User: What surface does this antibody Fv cover on its target, a sigma-70 family RNA polymerase sigma factor from Bacillaceae?

Target: MEDKKYNSHITFEEIVKQNERRIYYQLHKLNIRDPHQEFYQEGLVAMWNAYETYQPDKGPMATYFNYTIRNRLIDLIRKKGRNRNG

Starting design: VH: QVQLQQSGPGLVKPSQTLSLTCGISGDSVTSSHVSWNWLRQSPSRGLEWLGRTLYYVRWLNDYAVSMKSRITINPDTSRNQFSLQLNSVTPEDTAVYYCARVRRGKLEGGGGLDLVWGRGTLVTVSS VL: QSVLTQPPSASGTPGQRVTISCSGSSSNIGSNFVNWYQQVPGKPPKLLIYYNNYRASGVSDRFSGSKSGTSASLAISGLQSEDEADYYCEAWDSSLEEWVFGGGTKLTVL

Predicted structure:
């Protein structure tokens, strides 16, 4: 049901409402502390990119959004690991 | 009618920061469904997307991976504009730089995808 | 790979149909929508086709786009002298996490 609205009439605000919980799910699953919402913001960027690039023939929208969000959060973890100061 | 007006210096010395500004008329930098983009074009690299900023509750930035270490895109709501800063430039950064407004909507009809480009600014990086 | 490949040039005579190819990989064209741009010398690029085959506002129905596998094609029917320009394909690359462009095709109308 969610997939039908994405491609024709859905706004980014509606995308966030329907999919924001996927960001929190990935934060929990990756054991990320996010006191300044840096990771949450990267999750929103991932949703914008997914909103722009999603094609229905590539699988369920939920799977695509989870994949895109997870990859972007992992990339941020790696960037912060390189730049860590004690 | 939306129009973008670019400004900034056309000559920058190596190791310095390239700074460009894109003024917006006919729209607001905080408009929904819109992202504010910088691109560049050179004979050696062709067209390159550098990054974008967009407003959703707060400002969100999305930079090309190859540029992340050197690029900043800043909105300015009081002047209704957005800027590009590219640090530590080299002659390989010589290009025509474009700002662009990308509006998203329905996949079909007049509200699908709409782009407005600035005129372009040639920036030469040379001693 | 991650770089989109276009022929460097193409040509036709008025009234002909020409096609411009764009070859990519599974991480870009194979997984994501293709956009096409027209650029007249001295001007910024202009969006022609988005999401593989939708025409941008004001674009003639002589322009059409298609995609199959990891390749895309722009077709121009009823070629006119005003179609002489550079043409670029673009797609999101999921591996690089950035937009990638083709090298461009210079179309000459003979």
């Amino acid at each position: 049901m969610e997939d039908k609205k994405y491609n024709s009439h859905i706004t980014f605000e509606e995308i966030v409402k329907q999919n924001e919980r996927r960001i929190y799910y990935q934060l929990h699953k990756l054991n990320i502390r996010d006191p300044h919402q840096e990771f949450y913001q990267e999750g929103l960027v991932a949703m914008w990119n997914a909103y722009e690039t999603y094609q229905p023939d590539k699988g369920p929208m939920a799977t695509y959004f989870n994949y895109t969000i997870r990859n972007r959060l992992i990339d941020l973890i790696r960037k912060k690991g390189r730049n860590r100061n004690g | 009618q939306v129009q973008l007006q670019q400004s900034g210096p056309g000559l920058v010395k190596p190791s310095q920061t390239l700074s460009l500004t894109c003024g917006i008329s006919g729209d607001s930098v905080t408009s929904s469904h819109v992202s504010w983009n910088w691109l560049r074009q050179s004979p050696s690299r062709g067209l390159e997307w550098l990054g974008r900023t967009l407003y959703y509750v707060r400002w969100l930035n999305d930079y090309a991976v190859s540029m992340k270490s050197r690029i900043t895109i800043n909105p300015d709501t009081s002047r209704n504009q957005f800027s590009l800063q590219l640090n530590s430039v080299t002659p390989e950064d010589t290009a025509v730089y474009y700002c662009a407004r990308v509006r998203r909507g329905k996949l079909e009809g007049g509200g699908g995808l709409d782009l407005v480009w600035g005129r372009g600014t040639l920036v030469t990086v040379s001693s | 790979q991650s770089v989109l490949t276009q022929p460097p040039s193409a040509s036709g005579t008025p009234g002909q149909r020409v096609t411009i190819s764009c070859s990519g990989s599974s991480s870009n064209i194979g997984s994501n929508f293709v956009n096409w741009y027209q650029q007249v010398p001295g001007k910024p690029p202009k969006l022609l086709i988005y999401y593989n085959n939708y025409r941008a506002s004001g674009v003639s129905d002589r322009f059409s786009g298609s995609k199959s596998g990891t390749s895309a094609s722009l077709a121009i029917s009823g070629l006119q002298s005003e179609d002489e320009a550079d043409y670029y394909c673009e797609a999101w690359d999921s591996s690089l996490e950035e937009w990638v462009f083709g090298g461009g095709t210079k179309l000459t109308v003979l």

Advisor: A mostly helical face, where hydrophobic Phe12, Leu44, Val45 and Trp48 adjoin polar Asn49, Glu52 and Thr53. Target residues are unprefixed, H: and L: mark the heavy and light chains, and numbering is sequential along each chain. All structures and binding effects are computed rather than measured, and may be mistaken.

User: Do H:Arg52→Ile and H:Gly105→Ser make this a better binder?

Advisor: H:Arg52 hydrogen-bonds to Asn49 and forms a salt bridge with Glu52; H:Gly105 has no steady contact. The prediction is no, a far worse one. No reliable pose emerges, plausibly because isoleucine can make neither polar interaction.

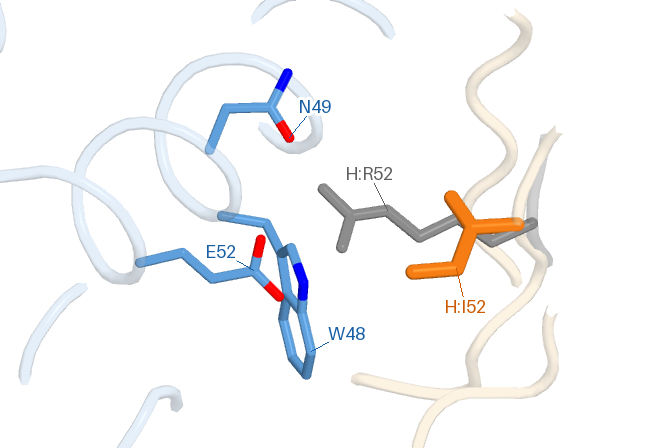
H:Arg52→Ile overlaid on the reference pose near Trp48, Asn49 and Glu52, with the old side chain gray, the new orange and target residues blue. The close-ups each come from a single predicted structure, whose polar contacts are dashed; the discussion ignores those that don't recur across predictions.

User: Is binding worse or better with L:Asn32→Gln?

Advisor: In CDR-L1, L:Asn32 grazes Thr53, Gln55 and Tyr64. Predicted binding is essentially unchanged. The longer amide only brushes the same residues.

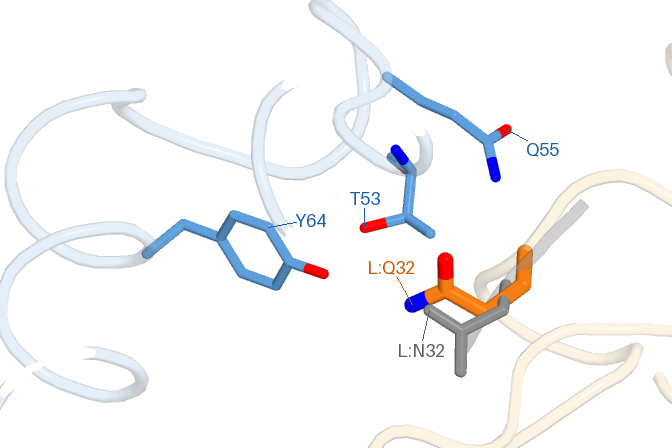
L:Asn32→Gln beside Thr53, Gln55 and Tyr64.

User: Is the variant with only H:Arg52→Ile a weaker or stronger partner?

Advisor: This isolates the CDR-H2 arginine that holds Asn49 and Glu52. Far weaker, the prediction suggests. With no dependable pose again, losing those bonds seems sufficient to explain the earlier drop.

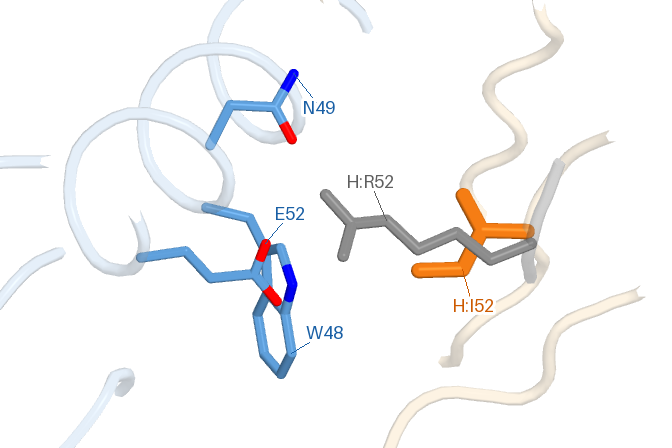
H:Arg52→Ile overlaid on the reference pose near Trp48, Asn49 and Glu52.

User: Do H:Arg52→Asn and H:Asn61→Ser improve the binder?

Advisor: The same arginine goes, along with H:Asn61, which skims Val45. No, predicted binding is worse. The pose is uncertain; asparagine, though polar, probably lacks the reach and charge for Glu52.

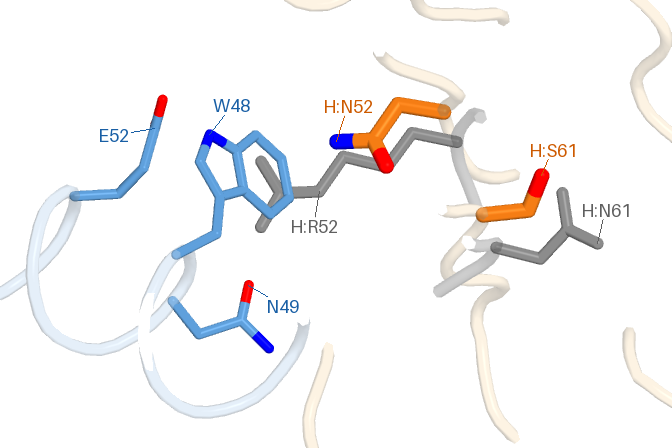
H:Arg52→Asn and H:Asn61→Ser with Trp48, Asn49 and Glu52.

User: Is binding worse or better with H:Arg58→Phe and H:Leu60→Lys?

Advisor: In CDR-H2, H:Arg58 hydrogen-bonds to Gln37 and rests against Gln41, while H:Leu60 meets Gln41 and Leu44. Far worse, as modelled, with no convincing placement. A lost hydrogen bond or a charge beside hydrophobic Leu44 could be responsible.

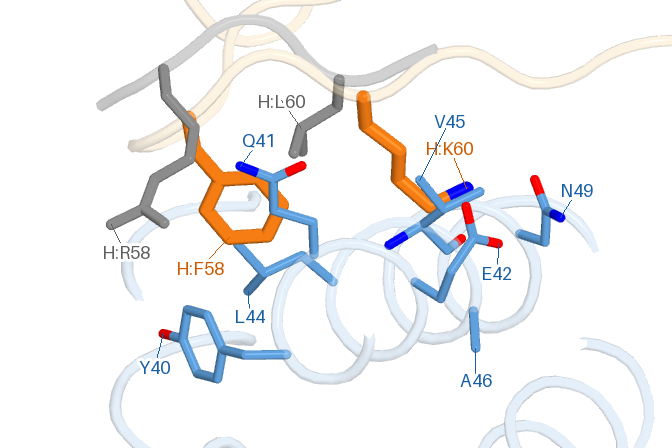
H:Arg58→Phe and H:Leu60→Lys overlaid on the reference pose near Gln41, Leu44 and Val45.

User: Is the H:Leu60→Phe variant a weaker or stronger partner?

Advisor: Only the leucine against Gln41 and Leu44 changes. Much weaker, by prediction, and without a trustworthy pose. Phenylalanine is also hydrophobic, so size and shape probably matter here.

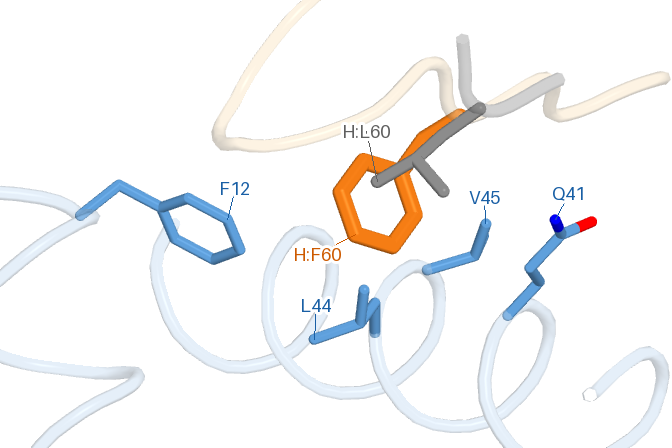
H:Leu60→Phe overlaid on the reference pose near Phe12, Gln41, Leu44 and Val45.

User: Do H:Leu60→Glu and L:Gly30→Asp make a better binder?

Advisor: These replace that same leucine and a CDR-L1 glycine with no lasting contact. No, the prediction is a worse one, its pose unresolved. Charge may suit the Leu44 patch poorly, though neither edit is isolated.

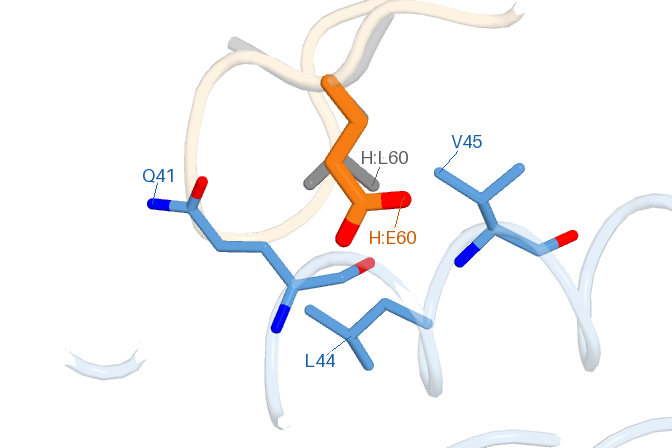
H:Leu60→Glu overlaid on the reference pose near Gln41, Leu44 and Val45.

User: Is binding worse or better with H:Val34→Tyr, H:Arg104→Asn and H:Lys106→Asn?

Advisor: H:Val34 in CDR-H1 grazes Trp48; in CDR-H3, H:Arg104 lies against Glu52 and H:Lys106 brushes Ser8 and His9. Computed binding is far worse. No clear pose results; tyrosine's bulk or the lost positive charges might be the cause.

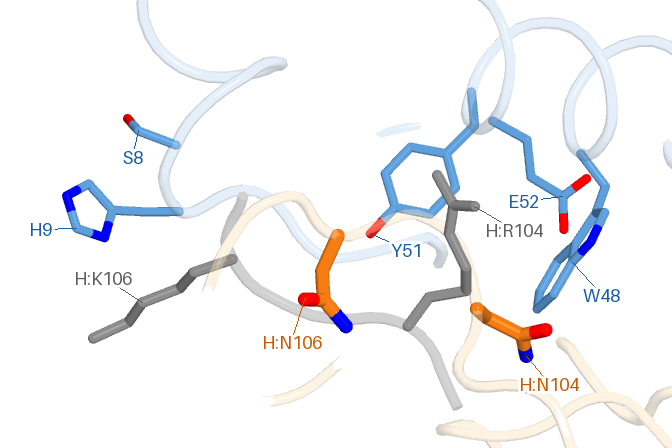
H:Lys106→Asn and H:Arg104→Asn overlaid on the reference pose near Ser8, His9 and Glu52.

User: Is the variant with H:Val29→Ile, H:His33→Asp and L:Asn32→Gln weaker or stronger?

Advisor: In CDR-H1, H:Val29 has no steady contact and H:His33 skims Thr11, Phe12, Glu13 and Trp48. L:Asn32 grazes Thr53, Gln55 and Tyr64. Far stronger, the prediction suggests, so this variant replaces the starting design as the reference.

The pose shifts. H:Asp33 sits against Thr11 and hydrogen-bonds to the Phe12 backbone, L:Gln32 bonds to Tyr64, and H:Ile29 stays unengaged. H:Ser35 now meets Trp48, and H:Arg104 contacts Tyr51 and bonds to its backbone. Aspartate suits the exposed backbone amides at a helix's start, which may help, but no single edit can take the credit.

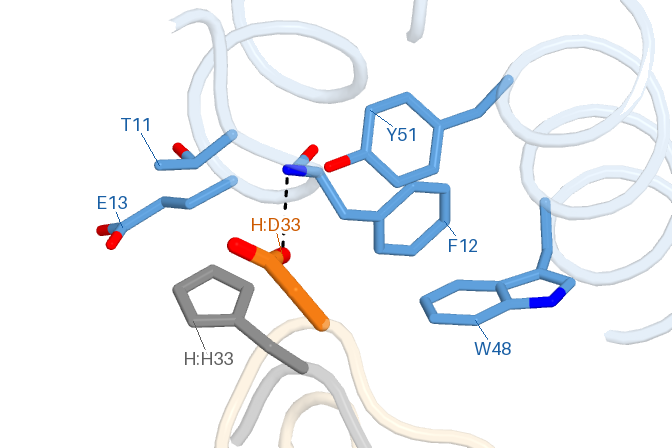
H:His33→Asp with Thr11, Phe12, Glu13 and Trp48.

User: Does H:Leu54→Phe make this a better binder?

Advisor: H:Leu54 in CDR-H2 leans on Trp48. Yes, it is predicted to, and the edit joins the reference. The ring reaches both Val45 and Trp48, probably covering more hydrophobic surface.

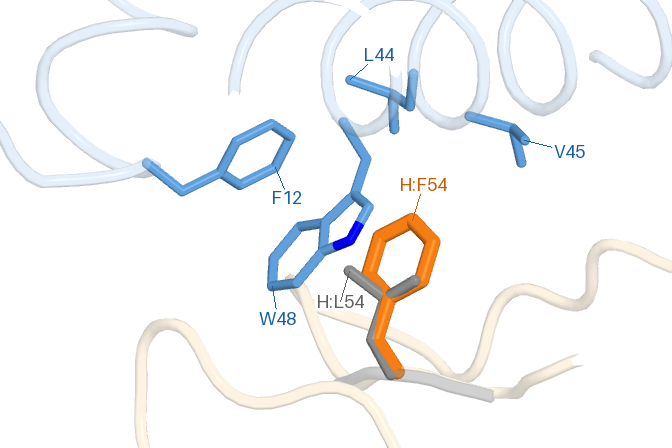
H:Leu54→Phe beside Phe12, Leu44, Val45 and Trp48.

User: Is binding worse or better with H:Leu107→Met?

Advisor: H:Leu107 in CDR-H3 contacts Asn7, Ile10 and Tyr51, with a backbone hydrogen bond to Asn7. Neither, as modelled, so the reference stays. Methionine keeps Ile10 and Tyr51 and trades Asn7 for Tyr54, apparently an even exchange.

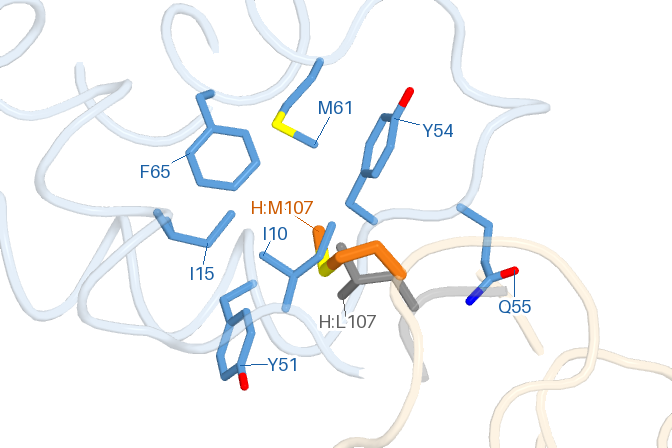
H:Leu107→Met with Ile10, Tyr51 and Tyr54.

User: Is the variant with H:Asp33→Gly, H:Arg104→Lys and H:Leu107→Tyr weaker or stronger?

Advisor: H:Asp33 holds Thr11 and Phe12, and H:Leu107 meets Asn7, Ile10 and Tyr51. H:Arg104 lies against Tyr51 and Glu52, bonding to their backbones and Tyr54's. Apparently neither, by prediction; the reference stands.

H:Gly33 only grazes Trp48 and H:Tyr107 disengages. However, H:Lys104 keeps its hold on Tyr51 and bonds to Tyr6, while H:Ser32 bonds to Glu13, perhaps compensating.

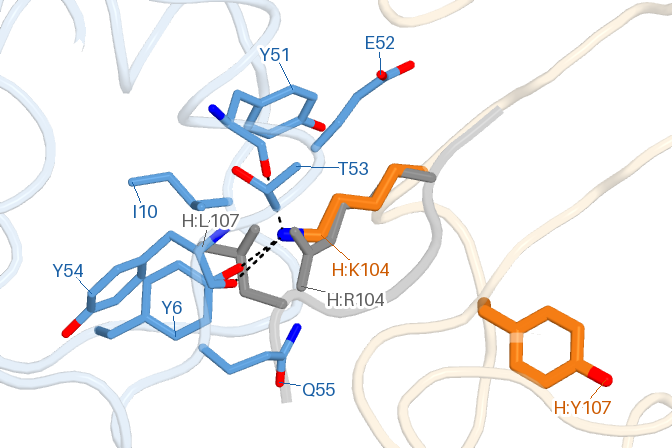
H:Arg104→Lys and H:Leu107→Tyr with Tyr6, Ile10, Tyr51 and Glu52.

User: Do H:Phe54→Ile, H:Leu107→Phe and L:Trp99→Asn improve the binder?

Advisor: H:Phe54 covers Val45 and Trp48, H:Leu107 meets Asn7, Ile10 and Tyr51, and L:Trp99 in CDR-L3 touches Thr53. No, predicted binding is far worse.

In a shifted pose, H:Ile54 keeps only Trp48, H:Phe107 skims His9 and L:Asn99 makes no steady contact. L:Gln32 loses Tyr64 and L:Phe33 loses Thr53, although L:Ser31 gains a backbone bond to Gln55. Thinner packing across both chains is the likely cause.

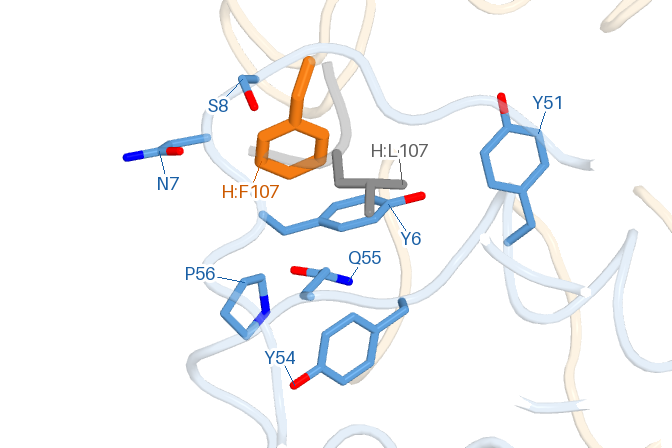
H:Leu107→Phe with Asn7, Ser8 and Tyr51.

User: Is binding worse or better with H:Val57→Ser and H:Arg104→Lys?

Advisor: H:Val57 in CDR-H2 has no lasting contact, while H:Arg104 bonds to the backbones of Tyr51, Glu52 and Tyr54. Better, as computed, and both edits enter the reference. H:Ser57 remains unengaged and H:Lys104 simply rests on Tyr51, so the contacts don't explain the gain.

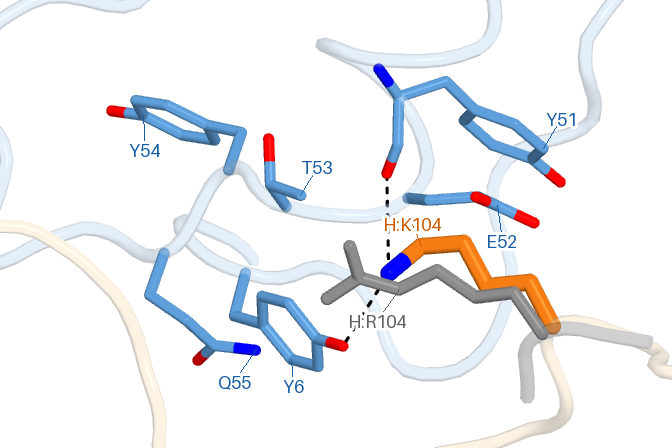
H:Arg104→Lys with Tyr51, Glu52 and Tyr54.

User: Is the L:Phe33→Tyr variant a weaker or stronger partner?

Advisor: L:Phe33 in CDR-L1 lies against Thr53 and Gln55. Neither, the prediction suggests, so phenylalanine stays. Tyrosine keeps only Gln55, but a backbone bond from L:Ser31 to Gln55 may offset the loss.

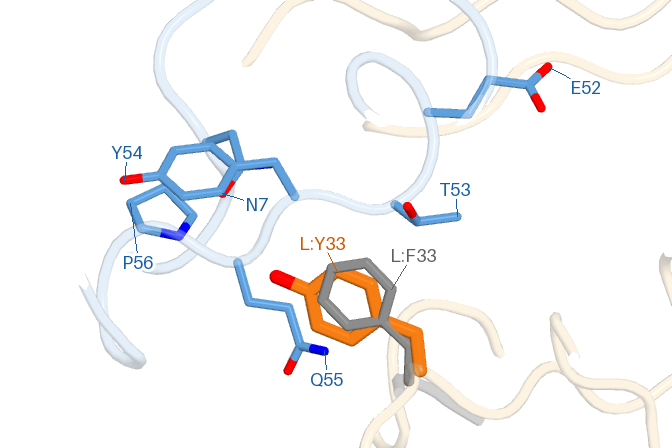
L:Phe33→Tyr beside Thr53, Tyr54 and Gln55.

User: Which design is best overall, and what does this target want?

Advisor: The current reference, predicted to bind far better than the start, carries H:Val29→Ile, H:His33→Asp, H:Leu54→Phe, H:Val57→Ser, H:Arg104→Lys and L:Asn32→Gln.

Final design: VH: QVQLQQSGPGLVKPSQTLSLTCGISGDSITSSDVSWNWLRQSPSRGLEWLGRTFYYSRWLNDYAVSMKSRITINPDTSRNQFSLQLNSVTPEDTAVYYCARVRKGKLEGGGGLDLVWGRGTLVTVSS VL: QSVLTQPPSASGTPGQRVTISCSGSSSNIGSQFVNWYQQVPGKPPKLLIYYNNYRASGVSDRFSGSKSGTSASLAISGLQSEDEADYYCEAWDSSLEEWVFGGGTKLTVL

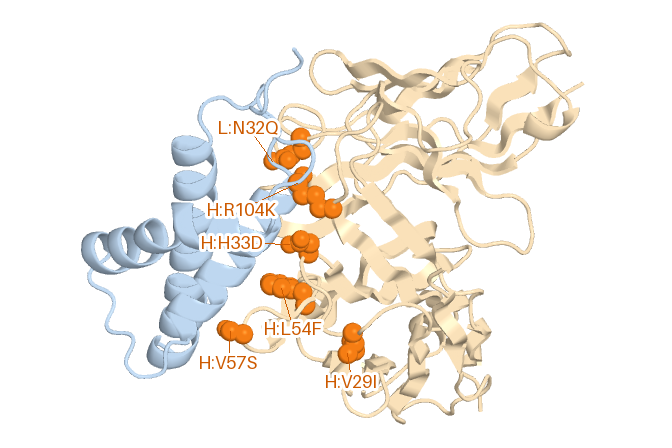
The whole final complex, target pale blue and binder pale orange, with side chains that differ from the start as orange spheres.

The predictions favor a closely fitted CDR-H2: long, positive H:Arg52 for Asn49 and Glu52, aromatic H:Phe54 over Val45 and Trp48, and aliphatic H:Leu60 against Gln41 and Leu44. Around it, they favor H:Asp33 at the Phe12 backbone, L:Gln32 bonding to Lys58 and Tyr64, H:Lys104 on Tyr51 and L:Trp99 on Thr53. Support for these comes from combined edits, and H:Asp33 appears replaceable in one combination. H:Tyr56, H:Asp62 and L:Trp92 also form the interface but are untested.

The predictions argue against shortening and neutralizing H:Arg52, putting a ring or a charge in place of H:Leu60, and stripping several packing contacts at once.